Target, a DUF2793 domain-containing protein from Gammaproteobacteria: MPAKQEPNIGINYGWAGGESGINLQLDENWRAIGALLQLSVLSRTTDIPASPVEGDRYIVPVGATGNWSGHDGKLARYIEGAWELYTPLKGWEVWVWDENQLYRHDGTGWKLPGDLYSQYVDDAAAASGGVPVGGLYVDSVAGGLKVRLT

Starting design, a 92-residue minibinder: GRVFRVTAFHKKDPNKIALIRFHVEEDGDDYYIVKGISIEMGNRTVTVPVDKKIPKKDRFKHFLKVLKEVGDTGMIEKRGFDVDDYNYTENN

Co-folded model of the target and the binder:
């Protein structure tokens, strides 16, 4: 029975008991886990490297060329002679080595905290904008990250 | 360089569609050099380096031949794409 794929990152599962010949699908799972577990990348602004090293991970930059063309914003991992690319989902996080920053994906792009949270003048405005009590927003008057208290 | 797009439709599962990009450089007036293939399968993509000269005339036929040759190496099968399980249409 062919494997199913879970919808989040496409892990194969659901083989019949005693099924043989599943090694390619298992290895696909292990490579995906290795790419995405404790995700960090060397850069988010570097175009496709000419001499990639086994296991290197990048975020494909806007306007990428060569074999990365058309894949802006994806996670790219080089392994066994090819780049394996993964489309990020809302909520993914990545540490970017050449920036020493944690980015989060909001469904449209990778964002730092200052770009991730909406700006409001106070808690009342944040509430009207949909920020829950205890949620974060950027204070557009004083600057800085603020917790909605009321 | 240029990118030509081919859509692959799985023969048995209508929900399985792959978007294939052939990355080429022009080689004079009559040829392309295929430098790479990317195969986008849902939220995963594999890119494979290639170095194959093909005629510009009837390019779609030649793209599929290059894809079959790459498939025979097993490189894209290990990433979940079996060339023989799909029908192909060039995007125009």
């Amino acid at each position: 029975m062919p494997a199913k794929q879970e919808p989040n990152i496409g892990i194969n599962y659901g083989w019949a008991g005693g099924e043989s010949g599943i090694n390619l699908q298992l290895d696909e799972n292990w490579r995906a886990i290795g790419a995405l577990l404790q995700l960090s990348v060397l850069s988010r602004t570097t175009d496709i490297p000419a001499s990639p090293v086994e296991g290197d991970r990048y975020i494909v930059p806007v306007g990428a060329t060569g074999n990365w063309s058309g894949h802006d914003g994806k996670l790219a991992r080089y392994i066994e002679g090819a780049w394996e690319l993964y489309t990020p989902l809302k909520g993914w996080e990545v540490w970017v080595w050449d920036e020493n920053q944690l980015y989060r994906h909001d469904g449209t792009g990778w964002k730092l905290p200052g770009d991730l949270y909406s700006q409001y003048v106070d808690d009342a405005a944040a509430a009207s904008g949909g920020v829950p009590v205890g949620g974060l927003y950027v204070d557009s008057v004083a600057g800085g990250l603020k917790v909605r208290l009321t | 360089g240029r990118v030509f797009r081919v859509t692959a439709f799985h023969k048995k599962d209508p929900n399985k569609i792959a978007l294939i990009r052939f990355h080429v450089e022009e080689d004079g007036d009559d040829y392309y050099i295929v430098k790479g293939i990317s195969i986008e399968m849902g939220n995963r993509t594999v890119t494979v380096p290639v170095d194959k000269k093909i005629p510009k005339k009837d390019r779609f036929k030649h793209f599929l031949k290059v894809l079959k040759e790459v498939g025979d190496t097993g490189m894209i099968e290990k990433r979940g794409f079996d060339v023989d399980d799909y029908n192909y249409t060039e995007n125009n």

The site on the target includes a strand carrying Trp83, Glu84, Leu85 and Tyr86, nearby Lys74, a loop from Gly66 to His71, and a helix bearing Leu24, Glu28 and Arg31. The binder's fourth strand pairs with that target strand, while its second and third strands face the loop. Every structure and outcome here is computed, not measured.

Once E40M/K78M is introduced, the predicted interaction weakens sharply. In the starting binder, Glu40 on the third strand forms a salt bridge with target Lys74, and the loop residue Lys78 forms one with target Glu80. Methionine can supply neither charge. The variant has no reliable pose, so the blame cannot be apportioned, and the starting design stays.

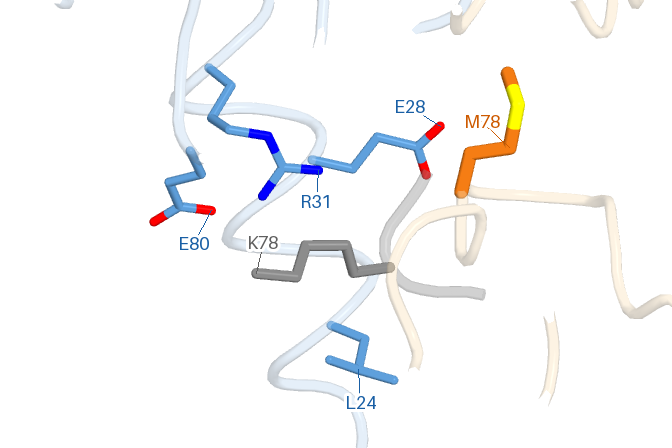
K78M laid onto the earlier pose near target Leu24, Glu28, Arg31 and Glu80, with the old side chain gray, the new one orange and target residues blue. The close-ups each come from a single predicted structure, whose polar contacts are dashed; only those that persist from model to model count as bonds in the text.

For R21L, the predicted change in binding is an increase. Binder Arg21, on the second strand, only grazes target Ser69, Gly70 and His71, and leucine is similarly peripheral. Elsewhere, binder Lys35 gains a backbone hydrogen bond to target Asn67, though some packing is lost. A compact, uncharged side chain may let this edge settle better, but the direct contacts explain little. R21L is carried forward.

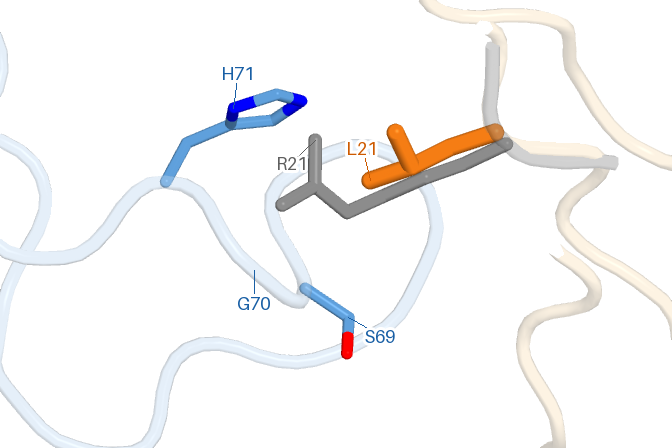
R21L beside target Ser69, Gly70 and His71.

The next step is R44E/V46I; predicted binding is greatly diminished, with no dependable pose. Arg44, on the binder's fourth strand, hydrogen-bonds to the backbone of target Ile9 and Gly10, packs against Tyr86 and pairs with Glu28. Glutamate would put like charges together, a plausible cause, although the replacement at the lightly engaged binder Val46 is not tested separately. Both are dropped.

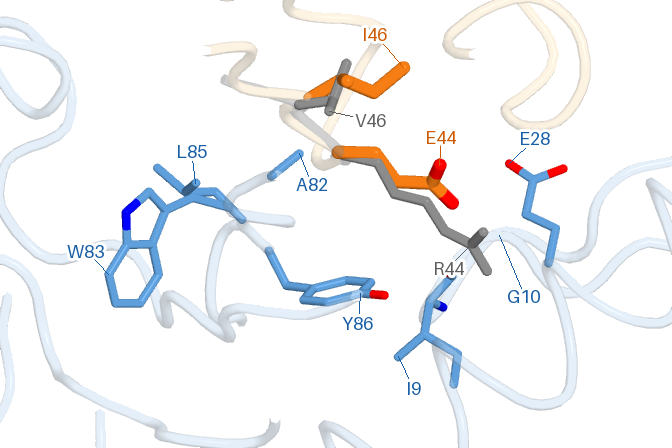
R44E/V46I laid onto the earlier pose, with target Ile9, Gly10, Glu28, Trp83 and Tyr86.

Relative to the best design so far, R44F/V48T makes the predicted interaction neither stronger nor weaker. Binder Phe44 gives up arginine's hydrogen bonds and salt bridge but lies against target Glu84 and Tyr86, while Thr48 stays marginal, like the valine before it. Aromatic packing may make up for the polar losses, so a positive charge seems optional here. The pair is not kept.

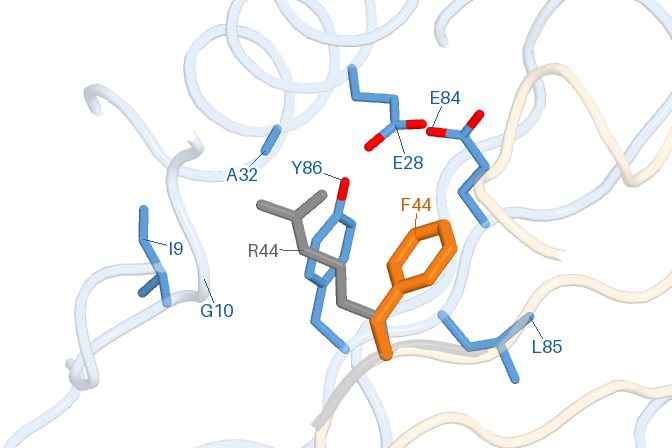
R44F among target Ile9, Gly10, Glu28, Glu84 and Tyr86.

T45V is likely a major setback. Valine keeps the fourth strand's backbone pairing with target Leu85, but lacks the hydroxyl that hydrogen-bonds to target Lys74. Binder Glu40 also loses its salt bridge to that lysine. The two side chains are similar in shape, so leaving the lysine's charge beside a nonpolar group, with neither partner, may be the cost. Thr45 stays.

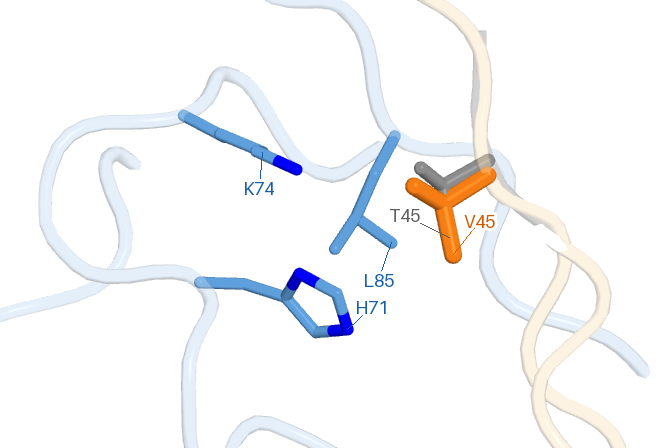
T45V with target His71, Lys74 and Leu85.

With R79W in place, the modelled interaction weakens. Arg79, in a binder loop, sits close to the like charge of target Arg31, but forms a salt bridge with Glu84 and a hydrogen bond to the Ile79 backbone. Tryptophan trades these for broader packing, and binder Arg44 loses its bond to target Ile9. The polar contacts appear to outweigh the repulsion, and Arg79 is retained.

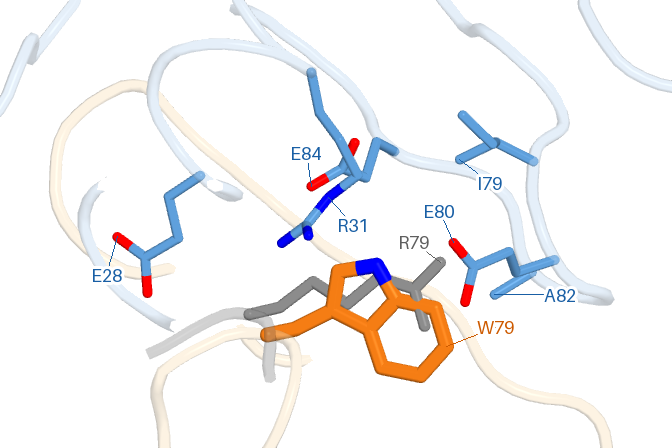
R79W among target Arg31, Ile79, Glu80, Ala82 and Glu84.

E40Y brings a large decrease in predicted binding. Binder Tyr40 gives up the salt bridge to target Lys74 and instead hydrogen-bonds to His71 and the Gly70 backbone. The bulky ring may fit poorly here, though the contacts alone do not account for so large a drop. Glu40 remains.

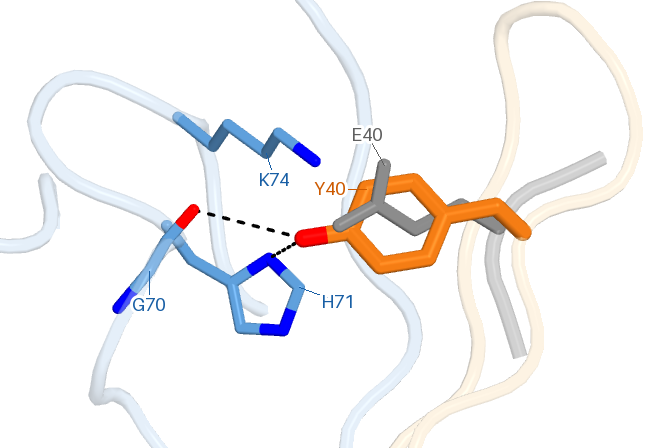
E40Y with target Gly70, His71 and Lys74.

In the L21S mutant, expected binding is diminished. Binder Leu21 brushes target Ser69 and His71, whereas serine makes no lasting contact, and packing gained elsewhere does not compensate. Since leucine outperforms both arginine and serine, it may offer useful nonpolar cover or steady the binder's own sheet. It stays.

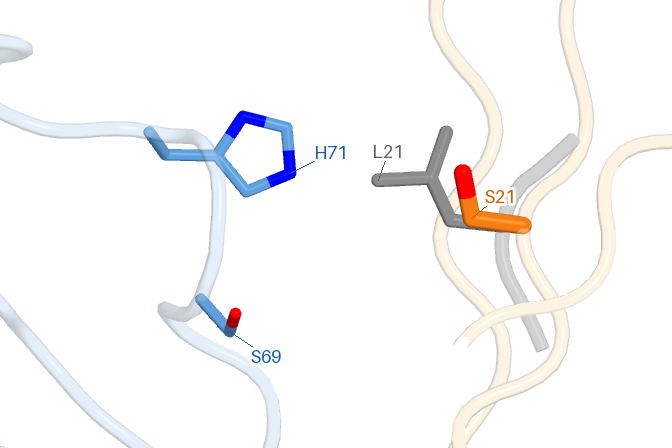
L21S near target Ser69 and His71.

Compared with the best design so far, H23Y/T47I makes the predicted interaction stronger. Binder His23, on the second strand, hydrogen-bonds to the target Gly66 backbone. The longer tyrosine lies along the same loop and bonds instead to His71 and the backbone of Asn67 and Ser69. On the fourth strand, Ile47 keeps threonine's backbone pairing with target Trp83 and extends its packing from Asn67 to His71 and Leu85.

Either replacement could contribute, and both are carried forward. Binder Thr45 loses its hydrogen bond to target Lys74, so that bond is apparently dispensable in this design, where the Glu40 salt bridge persists.

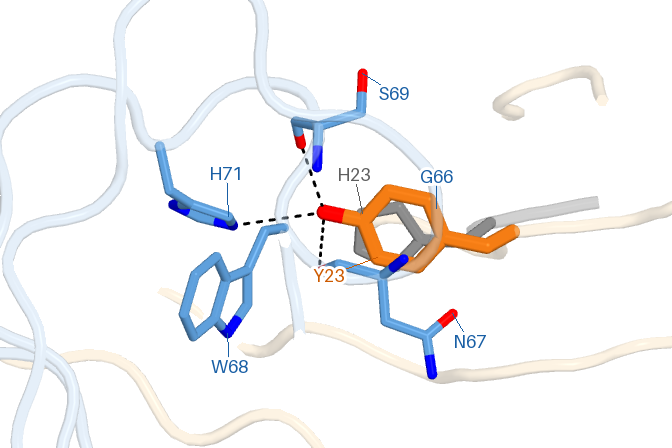
H23Y against target Gly66, Asn67, Trp68, Ser69 and His71.

Y23H/V46L is likely a setback. Binder His23 recovers its bond to target Gly66 but loses tyrosine's wider hold on the loop, while Leu46, like valine, only skims the target strand. This points toward tyrosine being useful, although the second replacement prevents a clean attribution. Neither is kept.

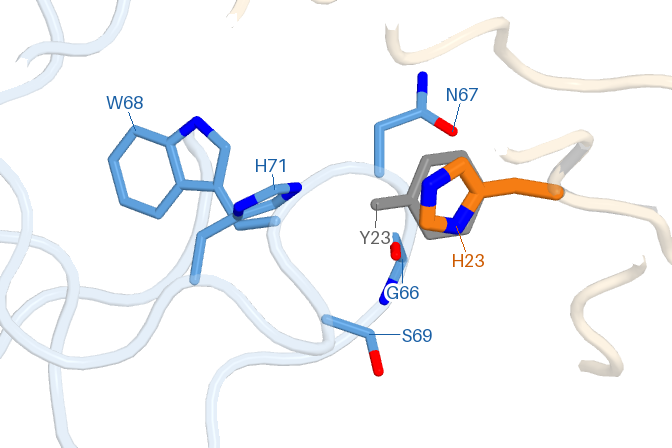
Y23H against target Gly66, Asn67, Trp68, Ser69 and His71.

Once G80Y is made, the predicted interaction weakens greatly. Both glycine and tyrosine at this binder loop position have little contact with target Glu28. Around them, contacts rearrange: binder Lys78 loses its backbone bond to target Arg31, and binder Glu77 pairs with that arginine. The loop may need glycine's backbone freedom, and Gly80 stays.

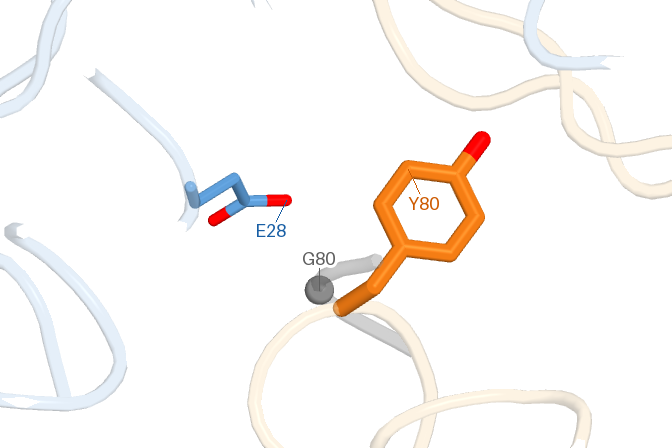
G80Y near target Glu28.

For E40M, computed binding is essentially unchanged. Binder Met40 loses the salt bridge to target Lys74 but packs against His71. A flexible chain thus seems acceptable where tyrosine's ring was not, and the charge is not essential in this design. That casts suspicion on K78M in the first step, though the background differs. Glu40 is retained.

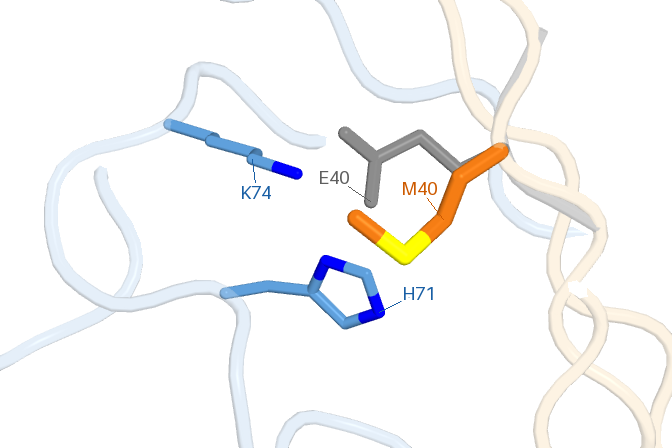
E40M with target His71 and Lys74.

Next is G36L/N43R; predicted binding is severely diminished, and no convincing pose emerges. Binder Gly36, on the third strand, sits near target Asn67. Asn43, in the loop before the fourth strand, hydrogen-bonds to the target Asn8 backbone and pairs through its own backbone with Thr87. Either larger side chain could crowd the interface, and both are dropped.

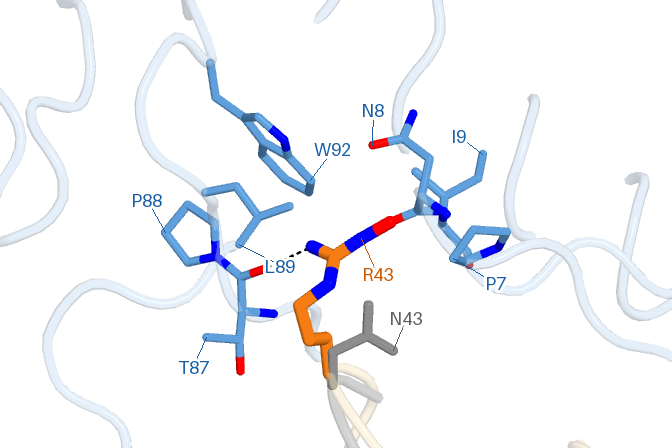
N43R near target Pro7, Asn8, Ile9, Thr87 and Trp92.

Against the best design so far, M75H/K78F makes the modelled interaction weaker. In the binder loop, Met75 packs on target Gly81, and Lys78 holds Glu80 by a salt bridge and Arg31 through its backbone. Histidine and phenylalanine lose these contacts and hardly reach the target, while binder Arg79 shifts toward target Gln5 and Gly10. The loop appears to lose its seating, through either replacement or both, and the pair is discarded.

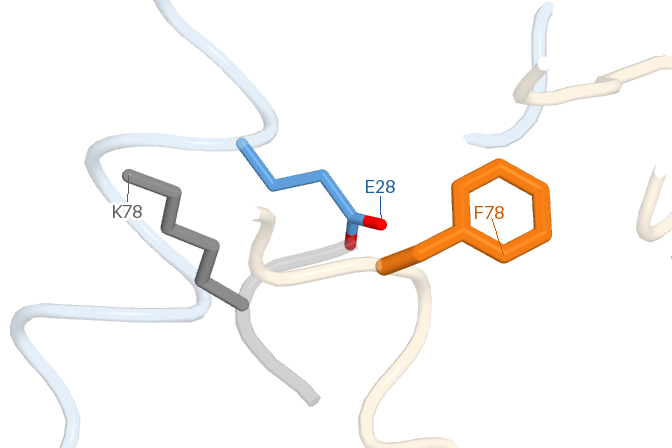
K78F near target Glu28, with the old binder laid onto the new pose.

N43S is likely a wash. Binder Ser43 loses the hydrogen bond to target Asn8 but preserves the backbone bonds to Thr87, suggesting that the main chain does most of the work here. Asn43 stays.

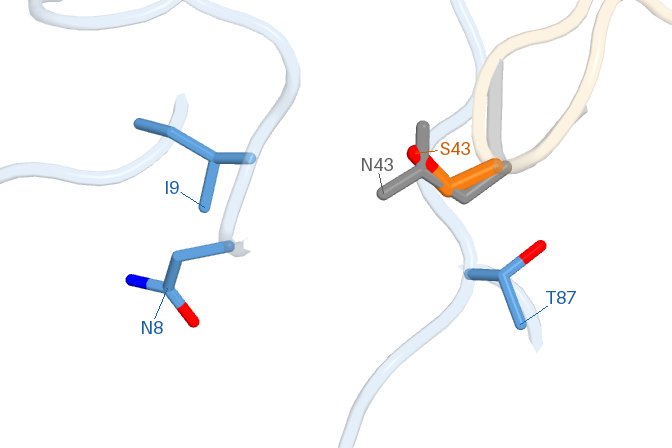
N43S with target Asn8, Ile9 and Thr87.

The best design overall carries R21L/H23Y/T47I, has a confidently modelled interface, and is predicted to bind far better than the start: GRVFRVTAFHKKDPNKIALILFYVEEDGDDYYIVKGISIEMGNRTVIVPVDKKIPKKDRFKHFLKVLKEVGDTGMIEKRGFDVDDYNYTENN

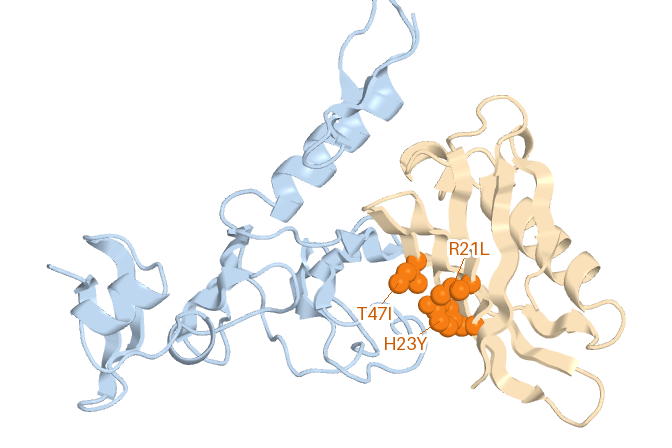
The final complex, target pale blue and binder pale orange, with side chains that differ from the start as orange spheres.

The predictions favor a binder whose backbone at positions 43, 45 and 47 pairs with target Thr87, Leu85 and Trp83. Along that stretch, they favor a small polar residue at 43, threonine over valine at 45, and arginine at 44, where phenylalanine also appears tolerable. Facing the target's Gly66 to His71 loop, they favor Leu21 and the combination of Tyr23 and Ile47. Binder position 40, near target Lys74, accepts glutamate or methionine. In the binder loop, the preference is to keep Met75, Gly80 and the positive Lys78 and Arg79, which meet target Glu80 and Glu84.

The predictions disfavor aromatic bulk at binder positions 40, 79 and 80. With less certainty, because the replacements came in pairs, they also disfavor an acid at 44, large side chains at 36 or 43, and removing the charge at 78.